Q: What is the target?

A: It is the glycine cleavage system transcriptional repressor from Methylomonas, or possibly one domain of it.

Q: The target sequence is: MQLAITVLGNKTDGFIAEMLSAISACHCSVLEFRTSNLTEITSAYAVIDGNWNHVAKLEGLLEIMRTRFQVQIIFFRPQESPPVSMPNEGVPYTLETISMEKKDLLFALTSFLLDRGIFIDEINANLHPAMLFDNQIFSSRFTLLVPPDVRILSLREEFMDFCDNLNIDAILEPIKR

The starting design, a 63-residue minibinder, is: SGRQLARLFRLVSAVMITGSEAWKQRVLRVYRENPDDPDVARMIEKFKSLYDDEEFNAALRAI

Backbone model:
């Protein structure tokens, strides 16, 4: 069975290490794990797999850690995962963007993509201080699935115009090895 | 030229954030297209003083 776990709280030392140790000690497997290095915030997201006894024990250990580390922990038990429901016919792409403008940028990018039938699998975005100047650089990385009925050359041309109008630099490339 | 400089600043920032070869190629392209622009040259020299990559610096010098 699977358990989704979300953690949020003030910065605290050792929580992530203790969380991973508890998962291992309860004989659970990590299916997905994400954390962020925010200076004043502890955040984590995990999906774990185990039998119901191991998962129940893990929940109990994490409840104790909630109090000890003064963090909020939310548990969610998803339905048993079916085969991936996303289209199998799409081509995976990465989209990387760099901009000095940050207001509504992700909304504009997601609106452009969704309006054209592009599936968005993952978004990561960060604001970076620029060295030597009081400027900020907003970076984003999308993982996309482009359906076969989307004409990629037309998409690239429209996207280039969109980026030019917003002063965005972007790299849109298919995912391959 | 101000628009070109703003773009170049974004591109060199992308290289510093990611270290990606794709972004490095974008910086080289802008420099090849503007080899005699003194503002571009000044930005590239400042970037080289901040970003220590011998292979990339050699590519910049070849322009």
């Amino acid at each position: 069975m699977q358990l989704a776990i979300t953690v949020l709280g003030n910065k605290t030392d050792g929580f992530i290490a203790e969380m991973l140790s508890a998962i291992s000690a309860c004989h659970c497997s990590v299916l997905e794990f994400r954390t962020s290095n925010l200076t004043e915030i502890t955040s984590a997201y995990a999906v774990i797999d185990g039998n119901w006894n191991h998962v129940a024990k893990l929940e109990g250990l994490l409840e104790i850690m909630r109090t000890r580390f003064q963090v909020q922990i939310i548990f969610f038990r998803p339905q048993e995962s079916p085969p991936v429901s996303m289209p199998n016919e799409g081509v995976p792409y990465t989209l990387e963007t760099i901009s000095m403008e940050k207001k509504d940028l992700l909304f504009a990018l997601t609106s452009f993509l969704l309006d054209r039938g592009i599936f968005i699998d993952e978004i990561n975005a960060n604001l970076h201080p620029a060295m030597l100047f009081d400027n900020q650089i907003f970076s984003s990385r999308f993982t996309l699935l482009v359906p076969p009925d989307v004409r990629i050359l037309s998409l690239r041309e429209e996207f280039m115009d969109f980026c030019d109008n917003l002063n965005i630099d972007a790299i849109l490339e298919p995912i391959k090895r | 030229s101000g628009r070109q400089l703003a773009r170049l600043f974004r591109l060199v920032s992308a290289v510093m954030i990611t270290g990606s070869e794709a972004w490095k190629q974008r910086v080289l392209r802008v420099y090849r297209e503007n080899p005699d622009d003194p503002d571009v040259a000044r930005m590239i020299e400042k970037f080289k003083s901040l970003y220590d990559d011998e292979e990339f610096n050699a590519a910049l010098r070849a322009i």

Where does it sit?

A: It lies across target strands carrying E96, I98, H128, I137 and D169 to I171, beside loops bearing M100, L132 and F133 and a helix bearing D164. All structures and binding effects here are predictions from modelled interfaces, not measurements.

Q: Could the replacement A14L, in the binder's first helix, weaken the interaction?

A: Yes, it likely weakens it greatly. A14 rests against target I98, and with leucine no reliable bound arrangement emerges. There is probably too little room for the larger side chain. Alanine stays.

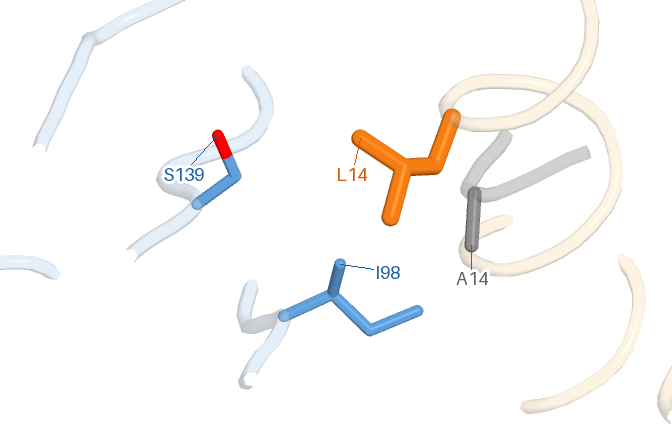
A14L beside target I98 and S139, with the old side chain gray, the new one orange and target residues blue. Each close-up shows one of several predicted models, with close polar atoms joined by dashes; the text goes by what most predictions agree on, which may be fewer bonds.

Q: Does the R10H variant, in the same helix, bind less well than the starting design?

A: No, it is predicted to bind better. Arginine touches target S99, M100 and N167, with a hydrogen bond to the N167 backbone and a salt bridge to D169. Histidine lies against I98, S99 and D169, hydrogen bonding to D169 and the M100 backbone, while binder R7 settles against D169. A compact ring with polar nitrogens seems to suit this spot. This becomes the working design.

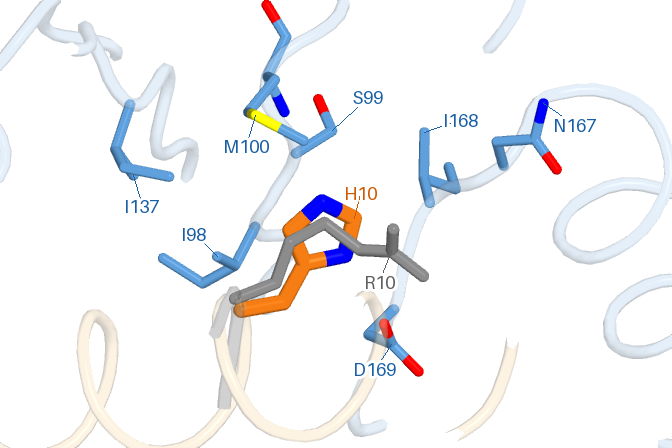
R10H among target I98, S99, M100, N167 and D169.

Q: If we make I17L, further along that helix, do we lose affinity?

A: No, predicted affinity is about the same. Both residues touch target H128, as suits two similarly sized hydrophobic side chains. Isoleucine stays.

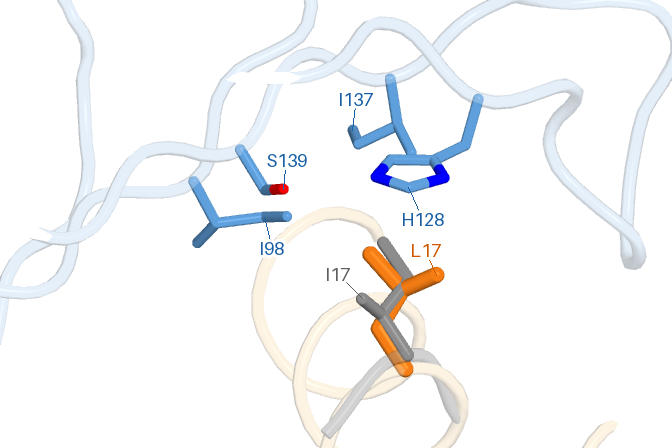
I17L near target H128 and I137.

Q: Is R26E, in the binder's second helix, neutral for binding?

A: No, it is predicted to be detrimental. Arginine hydrogen bonds to the backbone of target A170 and leans on I171. Glutamate only grazes I171 and cannot donate that bond, which may explain the loss. The step is dropped.

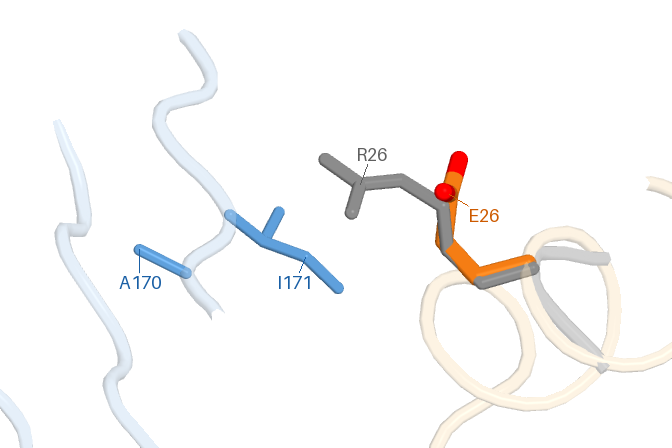
R26E beside target A170 and I171.

Q: Would K46Y, in the third helix, hurt how the binder sticks?

A: Yes, it is predicted to hurt. Lysine just brushes target L132 and F133. Tyrosine presses against M131 and L132, and binder V12 and F47 also reach M131, but binder L50 loses L132. The ring may shift this loop's fit unfavorably, despite the added contacts. Lysine stays.

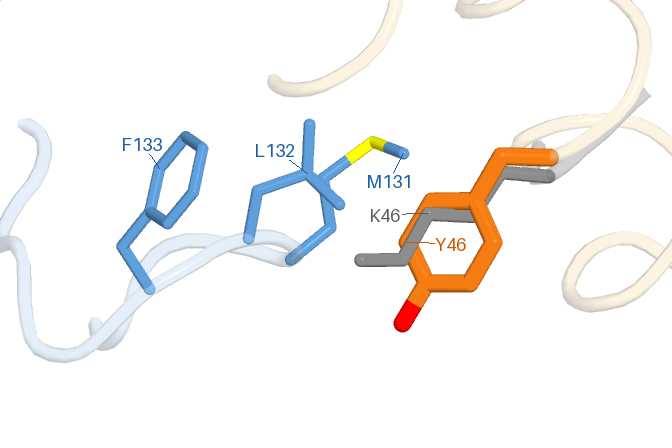
K46Y beside target M131, L132 and F133.

Q: Does the S13V variant bind more tightly than the working design?

A: No, far less tightly, by prediction. S13, in the first helix, sits against target I137. Valine might seem a natural partner for isoleucine, yet it yields no dependable complex. Its branched side chain may crowd the gap, so serine remains.

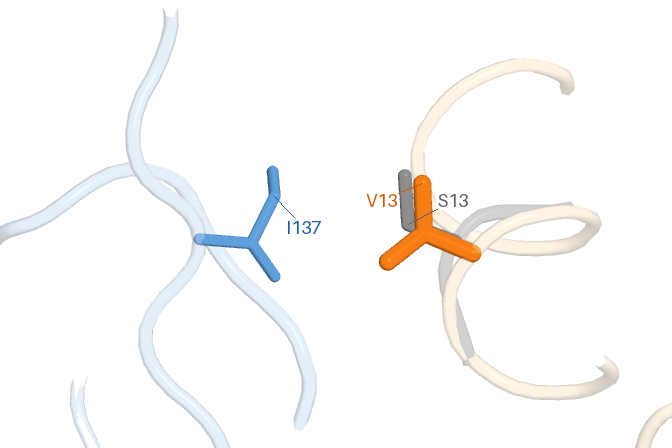
S13V next to target I137.

Q: Could R26A weaken the interaction?

A: Yes, it likely weakens it. Alanine loses arginine's hold on the target's A170 backbone and I171, and makes no lasting contact. Since both alanine and glutamate fall short in this design, losing arginine's contacts is a simpler explanation than charge repulsion alone. Arginine stays.

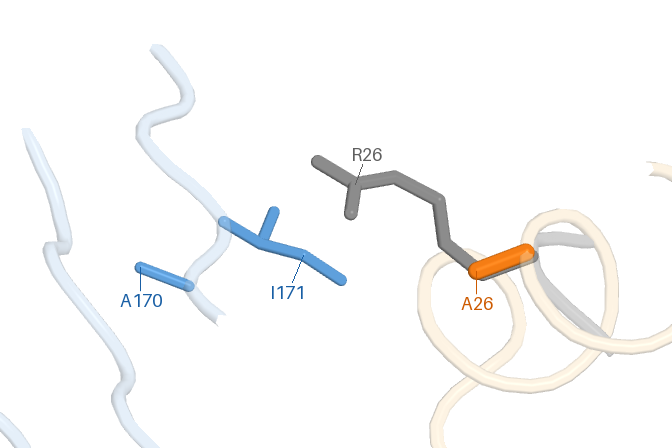
R26A beside target A170 and I171.

Q: Does the H10W variant bind less well than the working design?

A: Yes, much less well in the predictions. Histidine nestles against target I98 and S99 while hydrogen bonding to D169 and the M100 backbone. Tryptophan gives no convincing placement, perhaps because its rigid double ring cannot fit and make those bonds. Histidine stays.

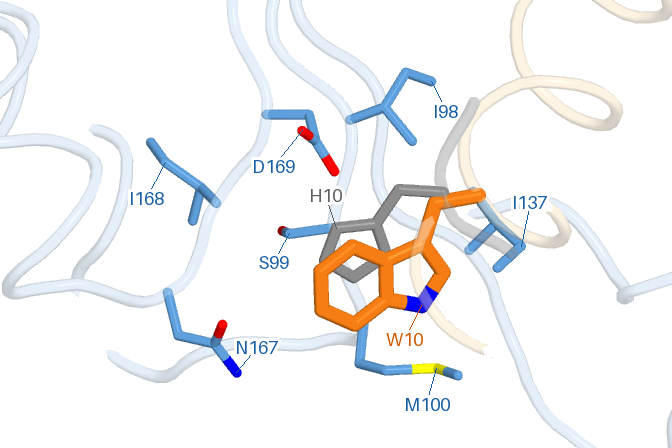
H10W among target I98, S99, M100 and D169.

Q: If we make I17H, do we lose affinity?

A: Yes, predicted affinity falls sharply. Isoleucine contacts target H128, whereas histidine leaves the binder without a well-defined position. Given that leucine is tolerated, this spot appears to prefer an aliphatic side chain to a polar ring. The step is dropped.

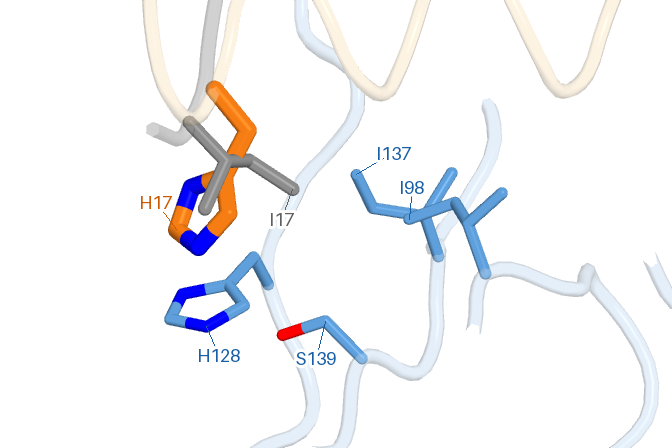
I17H near target H128 and I137.

Q: Is F9Y, in the first helix, a neutral change?

A: No, it is predicted to be beneficial. Phenylalanine lies among target M100, A130, L132, F133 and I137. Tyrosine keeps all but A130, reaches N135 and hydrogen bonds to its backbone. Binder H10 also gains contact with M100, and I17 with M131. The hydroxyl plausibly adds a polar anchor while the ring preserves hydrophobic packing. Y9 joins H10 in the working design.

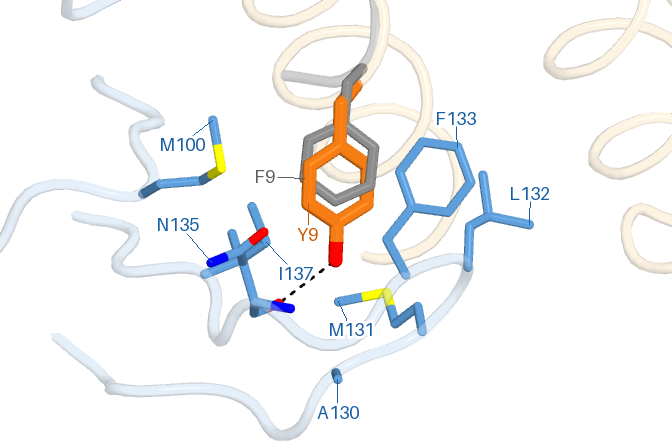
F9Y among target M100, L132, F133, N135 and I137.

Q: Would W23M, in the second helix, hurt binding?

A: Yes, it is predicted to hurt badly. Tryptophan spans target E96, I98, D169, A170 and I171 and hydrogen bonds to E96. Methionine gives no trustworthy complex, probably because it offers neither the broad flat surface nor the ring NH. Tryptophan stays.

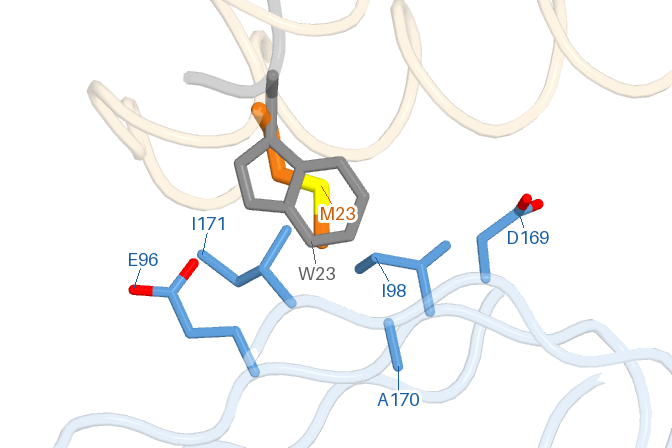
W23M among target E96, I98 and D169 to I171.

Q: With Y9 now in place, does R26E bind more tightly than the working design?

A: No, it should bind about as tightly. Glutamate again only skims target I171. Here arginine bonds to the A170 backbone but lacks its earlier packing against I171, so there may be less to lose. A replacement's cost can depend on the surrounding design. Arginine is retained.

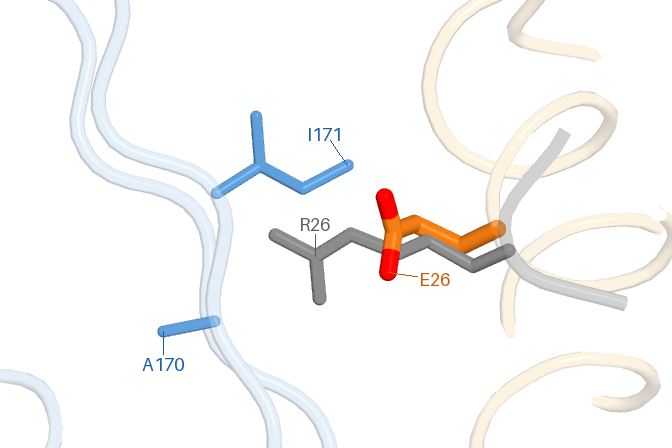
R26E near target A170 and I171.

Q: Could W23Y weaken the interaction?

A: Yes, it likely weakens it severely. Tryptophan's bond to target E96 and its contacts with I98 and D169 to I171 give way to an uncertain binding position. Tyrosine is aromatic and can donate a hydrogen bond, so tryptophan's particular size and geometry seem to matter. The step is dropped.

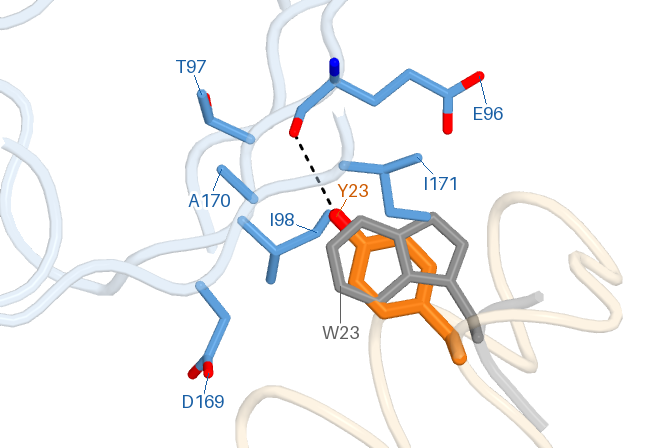
W23Y among target E96, I98 and D169 to I171.

Q: Does the V40M variant, in the third helix, bind less well than the working design?

A: No, it is predicted to bind better. Neither valine nor methionine makes steady contact with the target, so contacts do not explain the gain. Methionine generally favors helices more than valine, but an effect on the binder's fold is conjecture. M40 is carried forward.

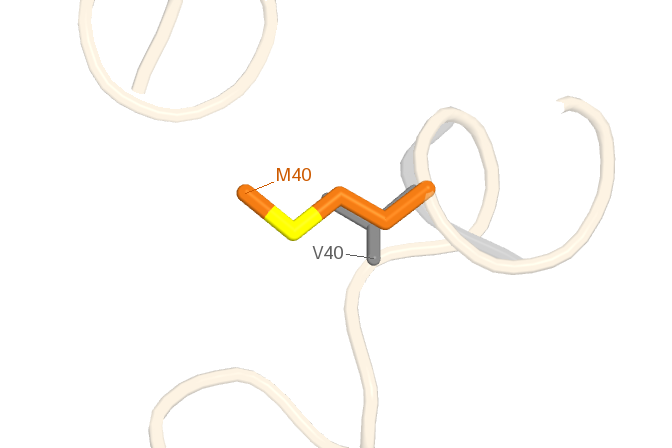
V40M, with no target residue close enough to be drawn.

Q: If we make H10F, do we lose affinity?

A: Yes, predicted affinity falls steeply. Phenylalanine still touches target I98, S99 and M100 and adds I137, but loses D169 and histidine's hydrogen bonds. Binder R7 loses its D164 salt bridge and its packing against D169, and Y9 loses M100, though W23 gains target T97. A ring alone appears insufficient without well-placed polar atoms. Histidine stays.

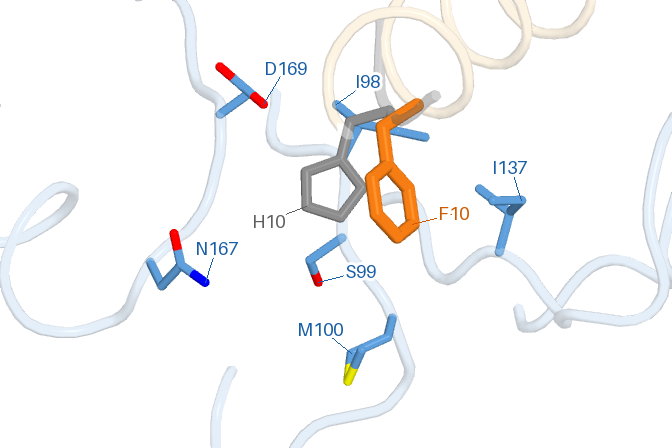
H10F among target I98, S99, M100, I137 and D169.

Q: Is R3K, near the start of the first helix, neutral for binding?

A: Yes, it is predicted to be about neutral. Arginine hydrogen bonds to the backbone of target D164, while lysine only lightly touches D164 and N167. That bond apparently contributes little, at least when the positive charge is kept. Arginine stays.

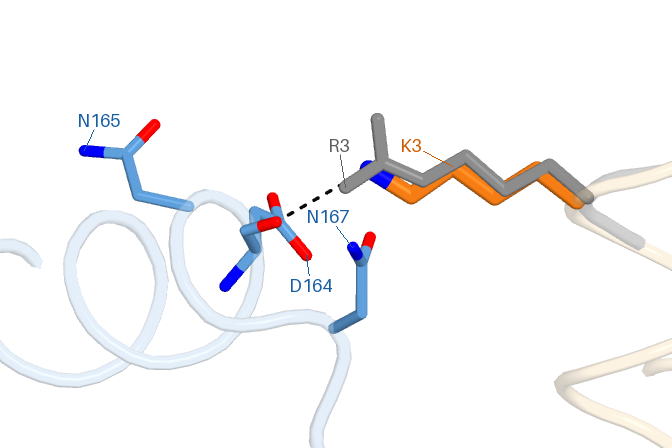
R3K near target D164, N165 and N167.

Q: Which design is best overall?

A: The one combining F9Y, R10H and V40M. It is predicted to bind far better than the start, with a confidently modelled interface.

Its sequence is: SGRQLARLYHLVSAVMITGSEAWKQRVLRVYRENPDDPDMARMIEKFKSLYDDEEFNAALRAI

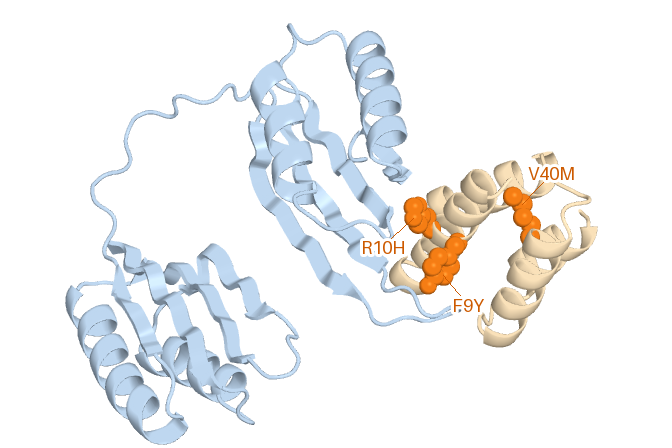
The final complex, with the target pale blue, the binder pale orange and side chains that differ from the start as orange spheres.

Q: What does this target want from a binder?

A: The predictions favor an interface carried by binder positions 9, 10 and 23. Tyrosine at 9 fits the target's hydrophobic patch and bonds to the N135 backbone. Histidine at 10 bonds to D169 and the M100 backbone, and tryptophan at 23 covers the strands and bonds to E96.

They also favor small residues at binder 13 and 14, facing target I137 and I98, and isoleucine or leucine at 17, against H128. Arginine is the safer choice at 26, though its value varies with the design. Position 3 accepts arginine or lysine, and methionine is preferred at 40 for unclear reasons.

The predictions argue against extra bulk at 13 or 14, phenylalanine or tryptophan at 10, histidine at 17, methionine or tyrosine at 23, and tyrosine at 46. Overall, they favor side chains that pair a close fit with well-placed hydrogen bonds.